The target is a DUF1922 domain-containing protein from Thermoprotei, whose residues appear here without a prefix: MYLIIACPRCGNYSVVRDTAKTHQCPYCGYVMRIEEASIIARAKNGKEARELILKLKTPRELRKRP

The starting antibody Fv has heavy (H:) and light (L:) chains, each numbered sequentially: VH: QVQLQESGAGLVKPSETLSLTCGVAGGSLSGYEWSWIRQPPGKGLEWIGEINLAGSTAYNPSLKSRVTISVDTSKSQFSLKLSSVTAADTAVYYCARANLLGSTDGVIQYWGQGTLVTVSS VL: DIQMTQSPSILSASVGDRVTITCRASQSIGKELAWYQQKPGKAPTLVIYDASTLQSGVPSRFSGTESGTEFTLTISSLQPDDFATYYCQQYDGSTLTFGQGTKLEIK

All structures and effects on binding described here come from computation rather than experiment.

The substitution L:G93→R, in CDR-L3, is predicted to improve binding. The glycine only grazes R60, K64 and R65, whereas the arginine packs against R65 and P66 and hydrogen-bonds to the P66 backbone. Neighbouring L:S94 also gains packing on R60 and K64. These additions apparently outweigh the repulsion expected from nearby R65, and the variant becomes the incumbent, the design on which the next is built.

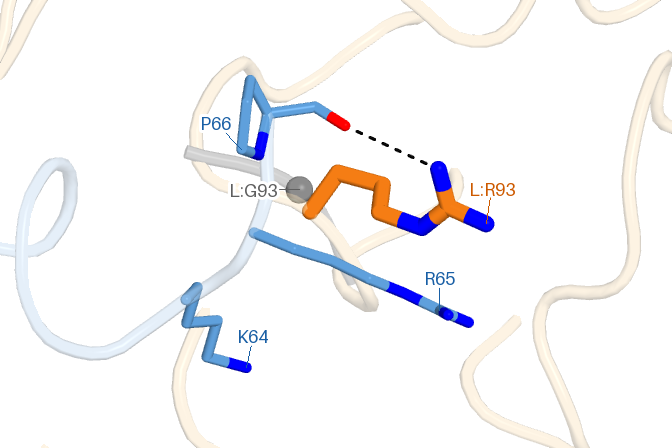
L:G93→R beside K64, R65 and P66, with the old side chain gray, the new one orange and target residues blue. Here and below, any dashes link polar atoms that lie close in one sampled model; the text goes by what most predictions agree on, which may be fewer bonds.

In CDR-H3, H:L100→W is predicted to impair binding severely. The leucine rests against K55 and hydrogen-bonds to it through its own backbone. No reliable structure emerges for the variant, so it can only be inferred that the bulky indole does not fit. Leucine stays.

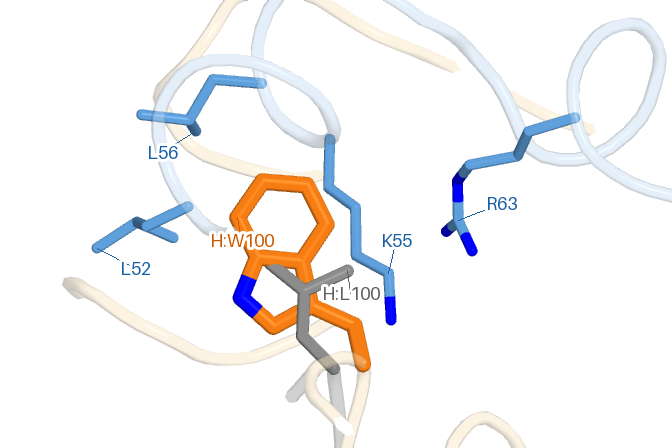
H:L100→W, overlaid on the incumbent's pose, with L52, K55, L56 and R63.

The charge reversal H:E50→R, in CDR-H2, is predicted to destabilize the complex greatly and is discarded. The glutamate lies against R60 and forms a salt bridge with it. Arginine would presumably turn that attraction into repulsion, although the variant cannot be placed with confidence.

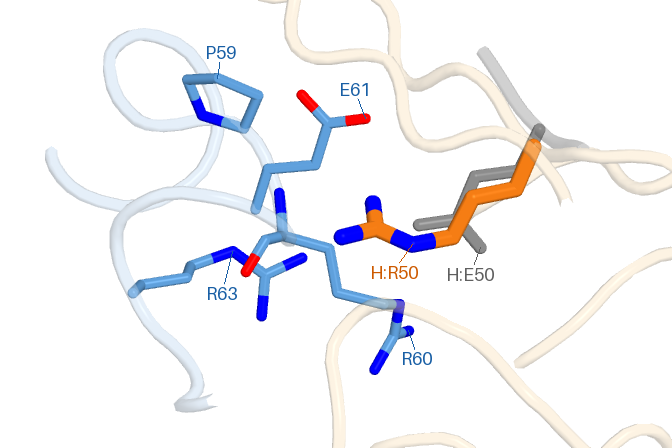
H:E50→R, overlaid on the incumbent's pose, with R60, E61 and R63.

The pair H:A58→S/L:D92→S is predicted to stabilize the complex. In CDR-H2, the serine hydroxyl turns a marginal alanine contact into a hydrogen bond to the R60 backbone. In CDR-L3, removing the aspartate sacrifices a salt bridge with R65 and leaves a serine that just brushes K64. The backbone bond from L:Y91 to K64 also disappears, while L:S94 gains a bond to the R65 backbone. Neither substitution can be credited alone, and both are carried forward.

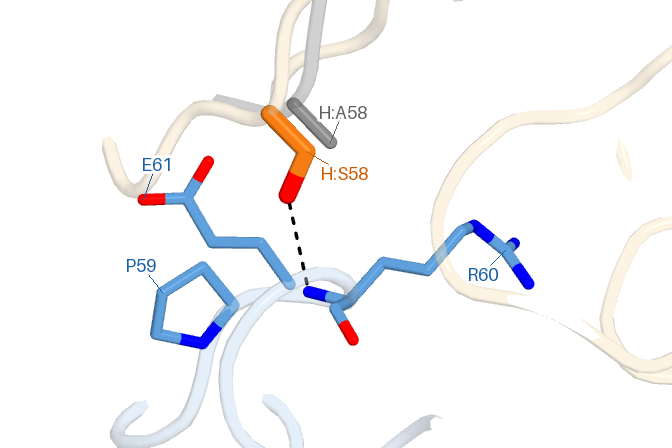
H:A58→S beside P59, R60 and E61.

H:G106→R/L:Y91→P, spanning CDR-H3 and CDR-L3, is predicted to impair binding sharply. Both original residues lie at the edge of R60, and the tyrosine also borders K64. The new pose is uncertain: added bulk and positive charge near R60 could be responsible, as could proline's constraint on the loop. Neither is kept.

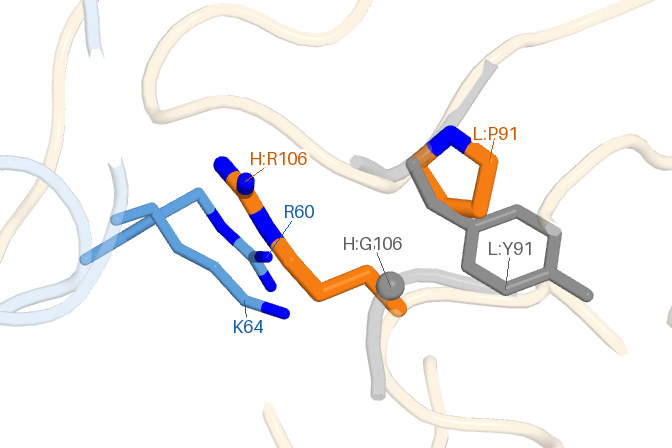
H:G106→R/L:Y91→P, overlaid on the incumbent's pose, with R60 and K64.

L:Q27→R is predicted to leave binding essentially unchanged. This CDR-L1 glutamine has no persistent target contact, and arginine only just reaches P66. The position seems too peripheral to matter, and the incumbent stands.

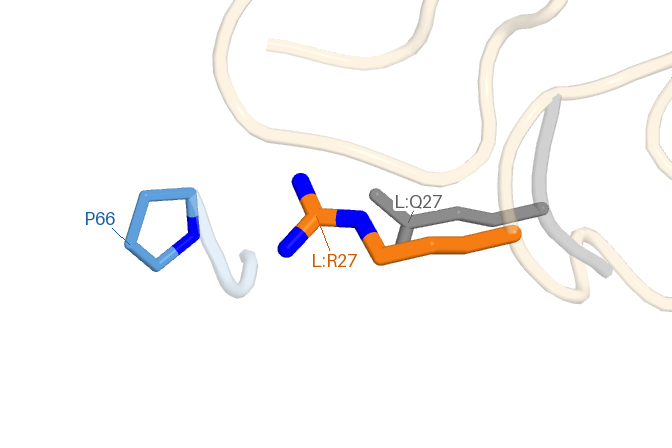
L:Q27→R near P66.

In CDR-H2, H:S56→V is predicted to destabilize the complex. The serine skirts L56, T58 and P59, while valine packs against K57 and P59. Its neighbours rearrange, however: despite some new contacts, H:S30, H:N52 and H:L53 lose their packing on A41, L56 and I40, respectively. The local gain may not repay that shift, and serine is retained.

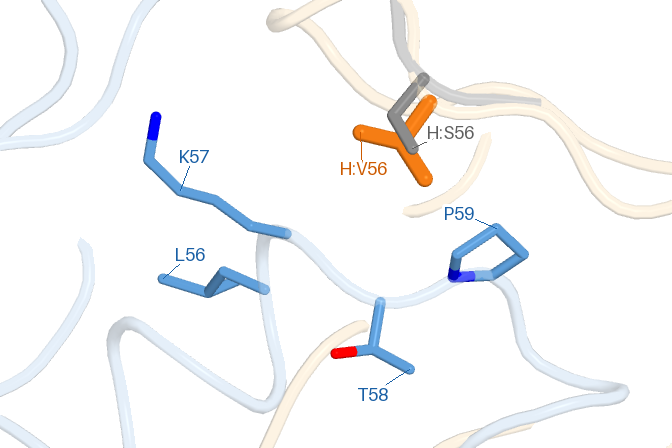
H:S56→V with L56, K57, T58 and P59, the old binder overlaid on the new pose.

H:L100→Y is predicted to impair binding greatly and is set aside. Like tryptophan, tyrosine yields no trustworthy pose. Together, the two variants suggest that the space beside K55 accepts a branched aliphatic side chain more readily than a large, rigid aromatic one.

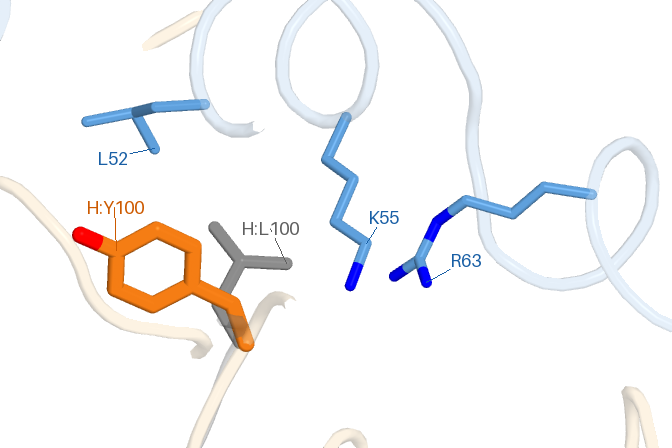
H:L100→Y, overlaid on the incumbent's pose, with L52, K55 and R63.

The CDR-L3 substitution L:L96→Y is predicted to impair binding. Leucine packs against R60, and tyrosine preserves that packing while adding a hydrogen bond to the same residue. The contacts therefore do not explain the decline. The incumbent keeps its leucine.

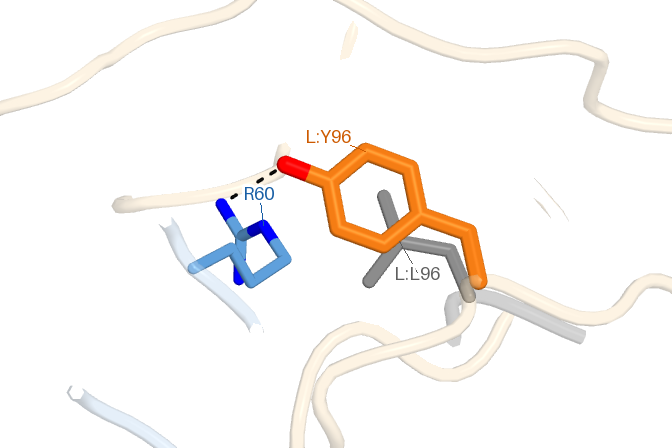
L:L96→Y beside R60.

With H:G31→L, in CDR-H1, the complex is predicted to be about as stable as before. Glycine makes only glancing contact with A41 and L52, whereas leucine settles against L52. This extra hydrophobic contact brings no evident net benefit and is not adopted.

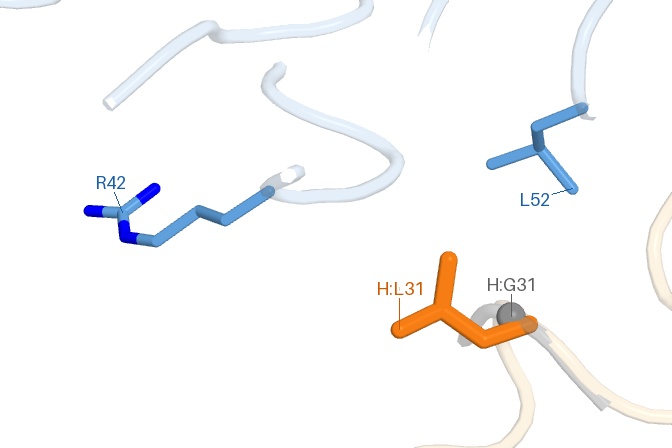
H:G31→L beside R42 and L52.

L:S94→D is predicted to destabilize the complex severely. This CDR-L3 serine nestles among R60, E61 and K64 and hydrogen-bonds to the R65 backbone. Although an acid might seem suited to so basic a segment, it may crowd the site or be repelled by E61. No dependable pose is available to decide, and serine remains.

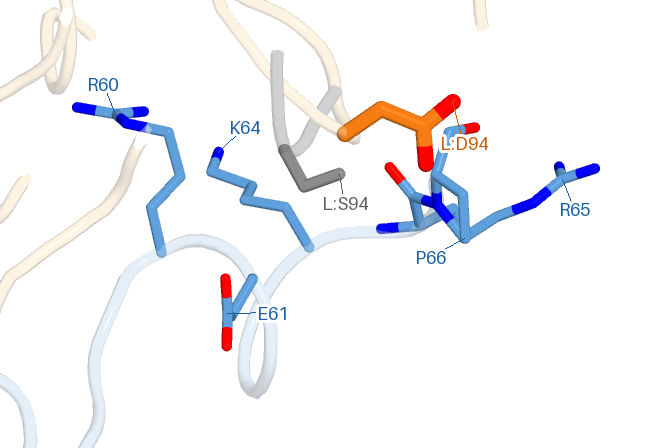
L:S94→D, overlaid on the incumbent's pose, with R60, E61, K64 and R65.

In CDR-H3, H:L101→T is predicted to impair binding. Leucine spans E48, E51 and L52, but the shorter, more polar threonine reaches only L52. H:L100 also loses its packing on K55, and H:G102 its backbone bond to E51. Gains elsewhere, including a salt bridge from H:E50 to R63, apparently fail to compensate, so the variant is dropped.

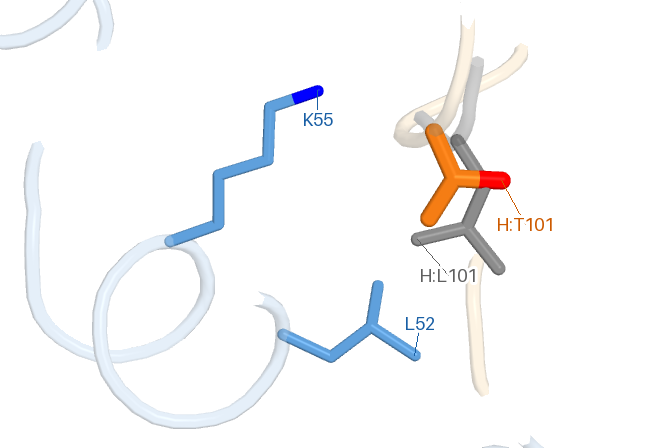
H:L101→T with L52 and K55, the old binder overlaid on the new pose.

H:A54→S, in CDR-H2, is predicted to improve binding. Alanine packs against Y13 and L56, while serine merely grazes K57, so the benefit probably arises nearby. H:S30 moves from A41 to Y13, H:L53 moves from I40 to G11, and the H:G31 backbone gains a hydrogen bond to Y13, although H:N52 loses its packing on L56. The loops seem to resettle around the target strand running from G11 to Y13. This variant becomes the incumbent.

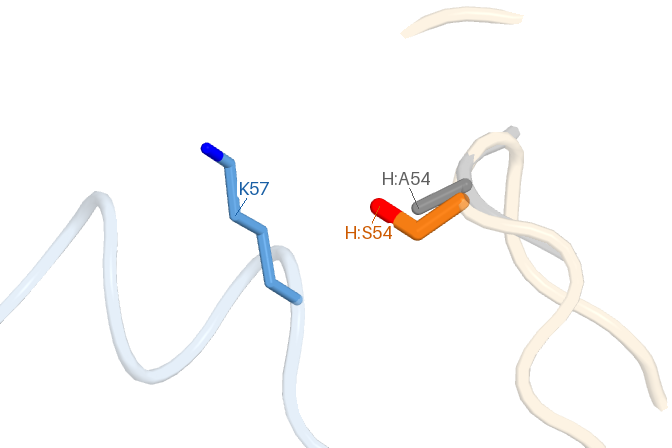
H:A54→S with K57, the old binder overlaid on the new pose.

In the same loop, H:N52→S/H:S56→R is predicted to impair binding greatly. Shortening the asparagine removes its hydrogen bond to the L56 backbone and leaves no lasting contact. The arginine trades packing on P59 for packing on K57 and a bond to that residue's backbone. Among other shifts, H:E33 loses its salt bridge with R63 and H:S30 leaves Y13. The cost cannot be assigned to either substitution, and both are rejected.

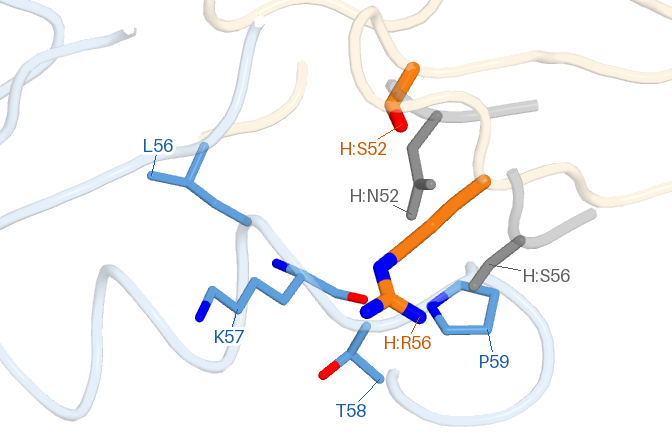
H:N52→S/H:S56→R beside L56, K57, T58 and P59.

H:G31→V/H:G106→Y is predicted to destabilize the complex markedly and is also rejected. In the incumbent, the H:G31 backbone bonds to Y13 and H:G106 lies just within reach of R60; the variant has no credible pose. Since both variants that enlarge H:G106 fare badly, crowding there is plausible. Neither isolates that position, however, and valine could also disturb the bond to Y13.

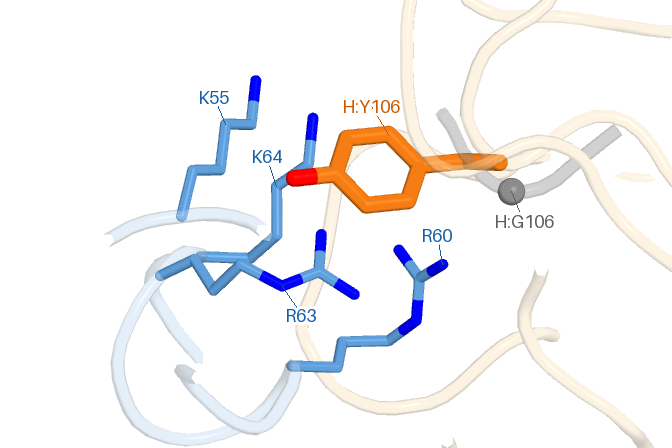
H:G106→Y, overlaid on the incumbent's pose, with K55, R60, R63 and K64.

The CDR-H2 substitution H:L53→F is predicted to improve binding greatly. Leucine contacts G11 alone, whereas phenylalanine covers both G11 and N12. Because glycine has no side chain, this strand probably offers exposed backbone on which a flat ring can lie. The gain comes despite the loss of the bond from H:N52 to the L56 backbone, and phenylalanine is carried forward.

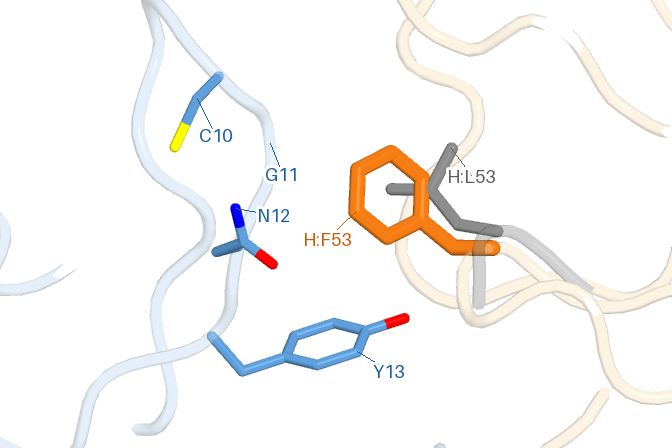
H:L53→F beside C10, G11, N12 and Y13.

In CDR-L3, L:R93→W/L:L96→Q is predicted to destabilize the complex. Tryptophan keeps the packing on R65 and P66 and removes the like-charge pairing, but exchanges the hydrogen bond to P66 for one from its own backbone to R60. Glutamine lies against R60 as leucine does. Although other contacts form, the salt bridges from H:E50 to R60 and from H:K64 to E61 are lost, which may explain the pair's cost. The incumbent is retained.

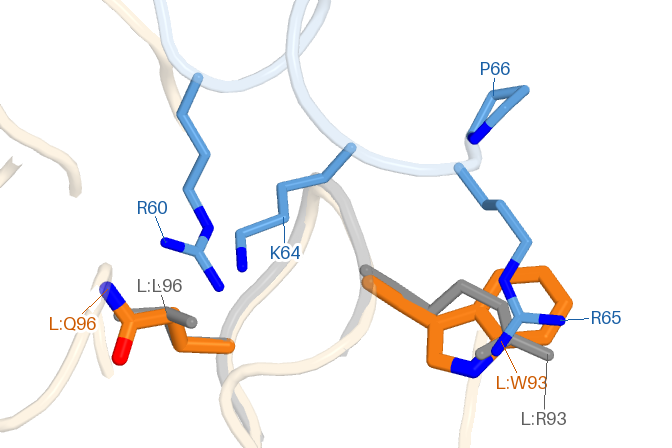
L:R93→W/L:L96→Q beside R60, K64, R65 and P66.

The best design overall carries H:L53→F/H:A54→S/H:A58→S/L:D92→S/L:G93→R and is predicted to bind far better than the starting Fv, with a confidently modelled interface: VH: QVQLQESGAGLVKPSETLSLTCGVAGGSLSGYEWSWIRQPPGKGLEWIGEINFSGSTSYNPSLKSRVTISVDTSKSQFSLKLSSVTAADTAVYYCARANLLGSTDGVIQYWGQGTLVTVSS VL: DIQMTQSPSILSASVGDRVTITCRASQSIGKELAWYQQKPGKAPTLVIYDASTLQSGVPSRFSGTESGTEFTLTISSLQPDDFATYYCQQYSRSTLTFGQGTKLEIK

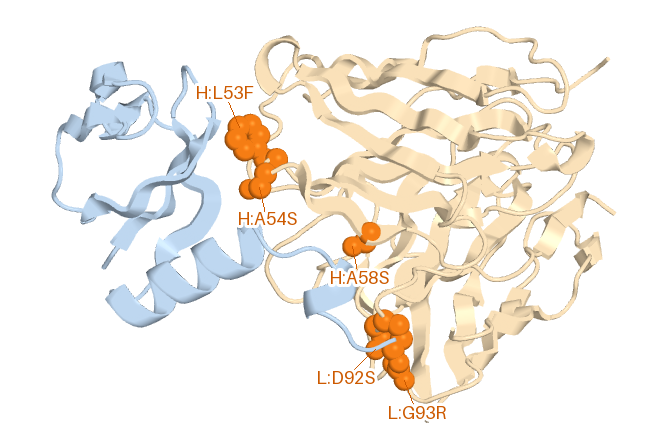
The final complex, with the target pale blue, the binder pale orange and the substituted side chains as orange spheres.

The predictions favor a binder that meets this target's basic C-terminal region with well-placed acids: H:E50 at R60, H:E33 at R63, H:D105 at K55, R60 and R63, and L:E32 at K64. The framework residue H:K64 supplies the opposite charge to E61. Around these salt bridges, leucine is preferred at H:L100 and H:L101, against the helix bearing K55 and L56, and at L:L96, against R60.

Larger side chains are favored at H:F53, where an aromatic ring covers G11 and N12, and at L:R93, where a long hydrogen-bond donor reaches P66. Small polar residues suit H:S54, H:S56 and L:S94, and possibly H:S58, which together follow the target from K57 to R65, while H:S30 and H:G31 engage Y13.

The predictions disfavor large aromatics at H:L100, tyrosine at L:L96, a short polar replacement for H:L101, charge reversal at H:E50, an acid at L:S94 and, less certainly, bulk at H:G106. An added contact does not by itself improve predicted binding, so each substitution is best judged together with its effects on the surrounding loops.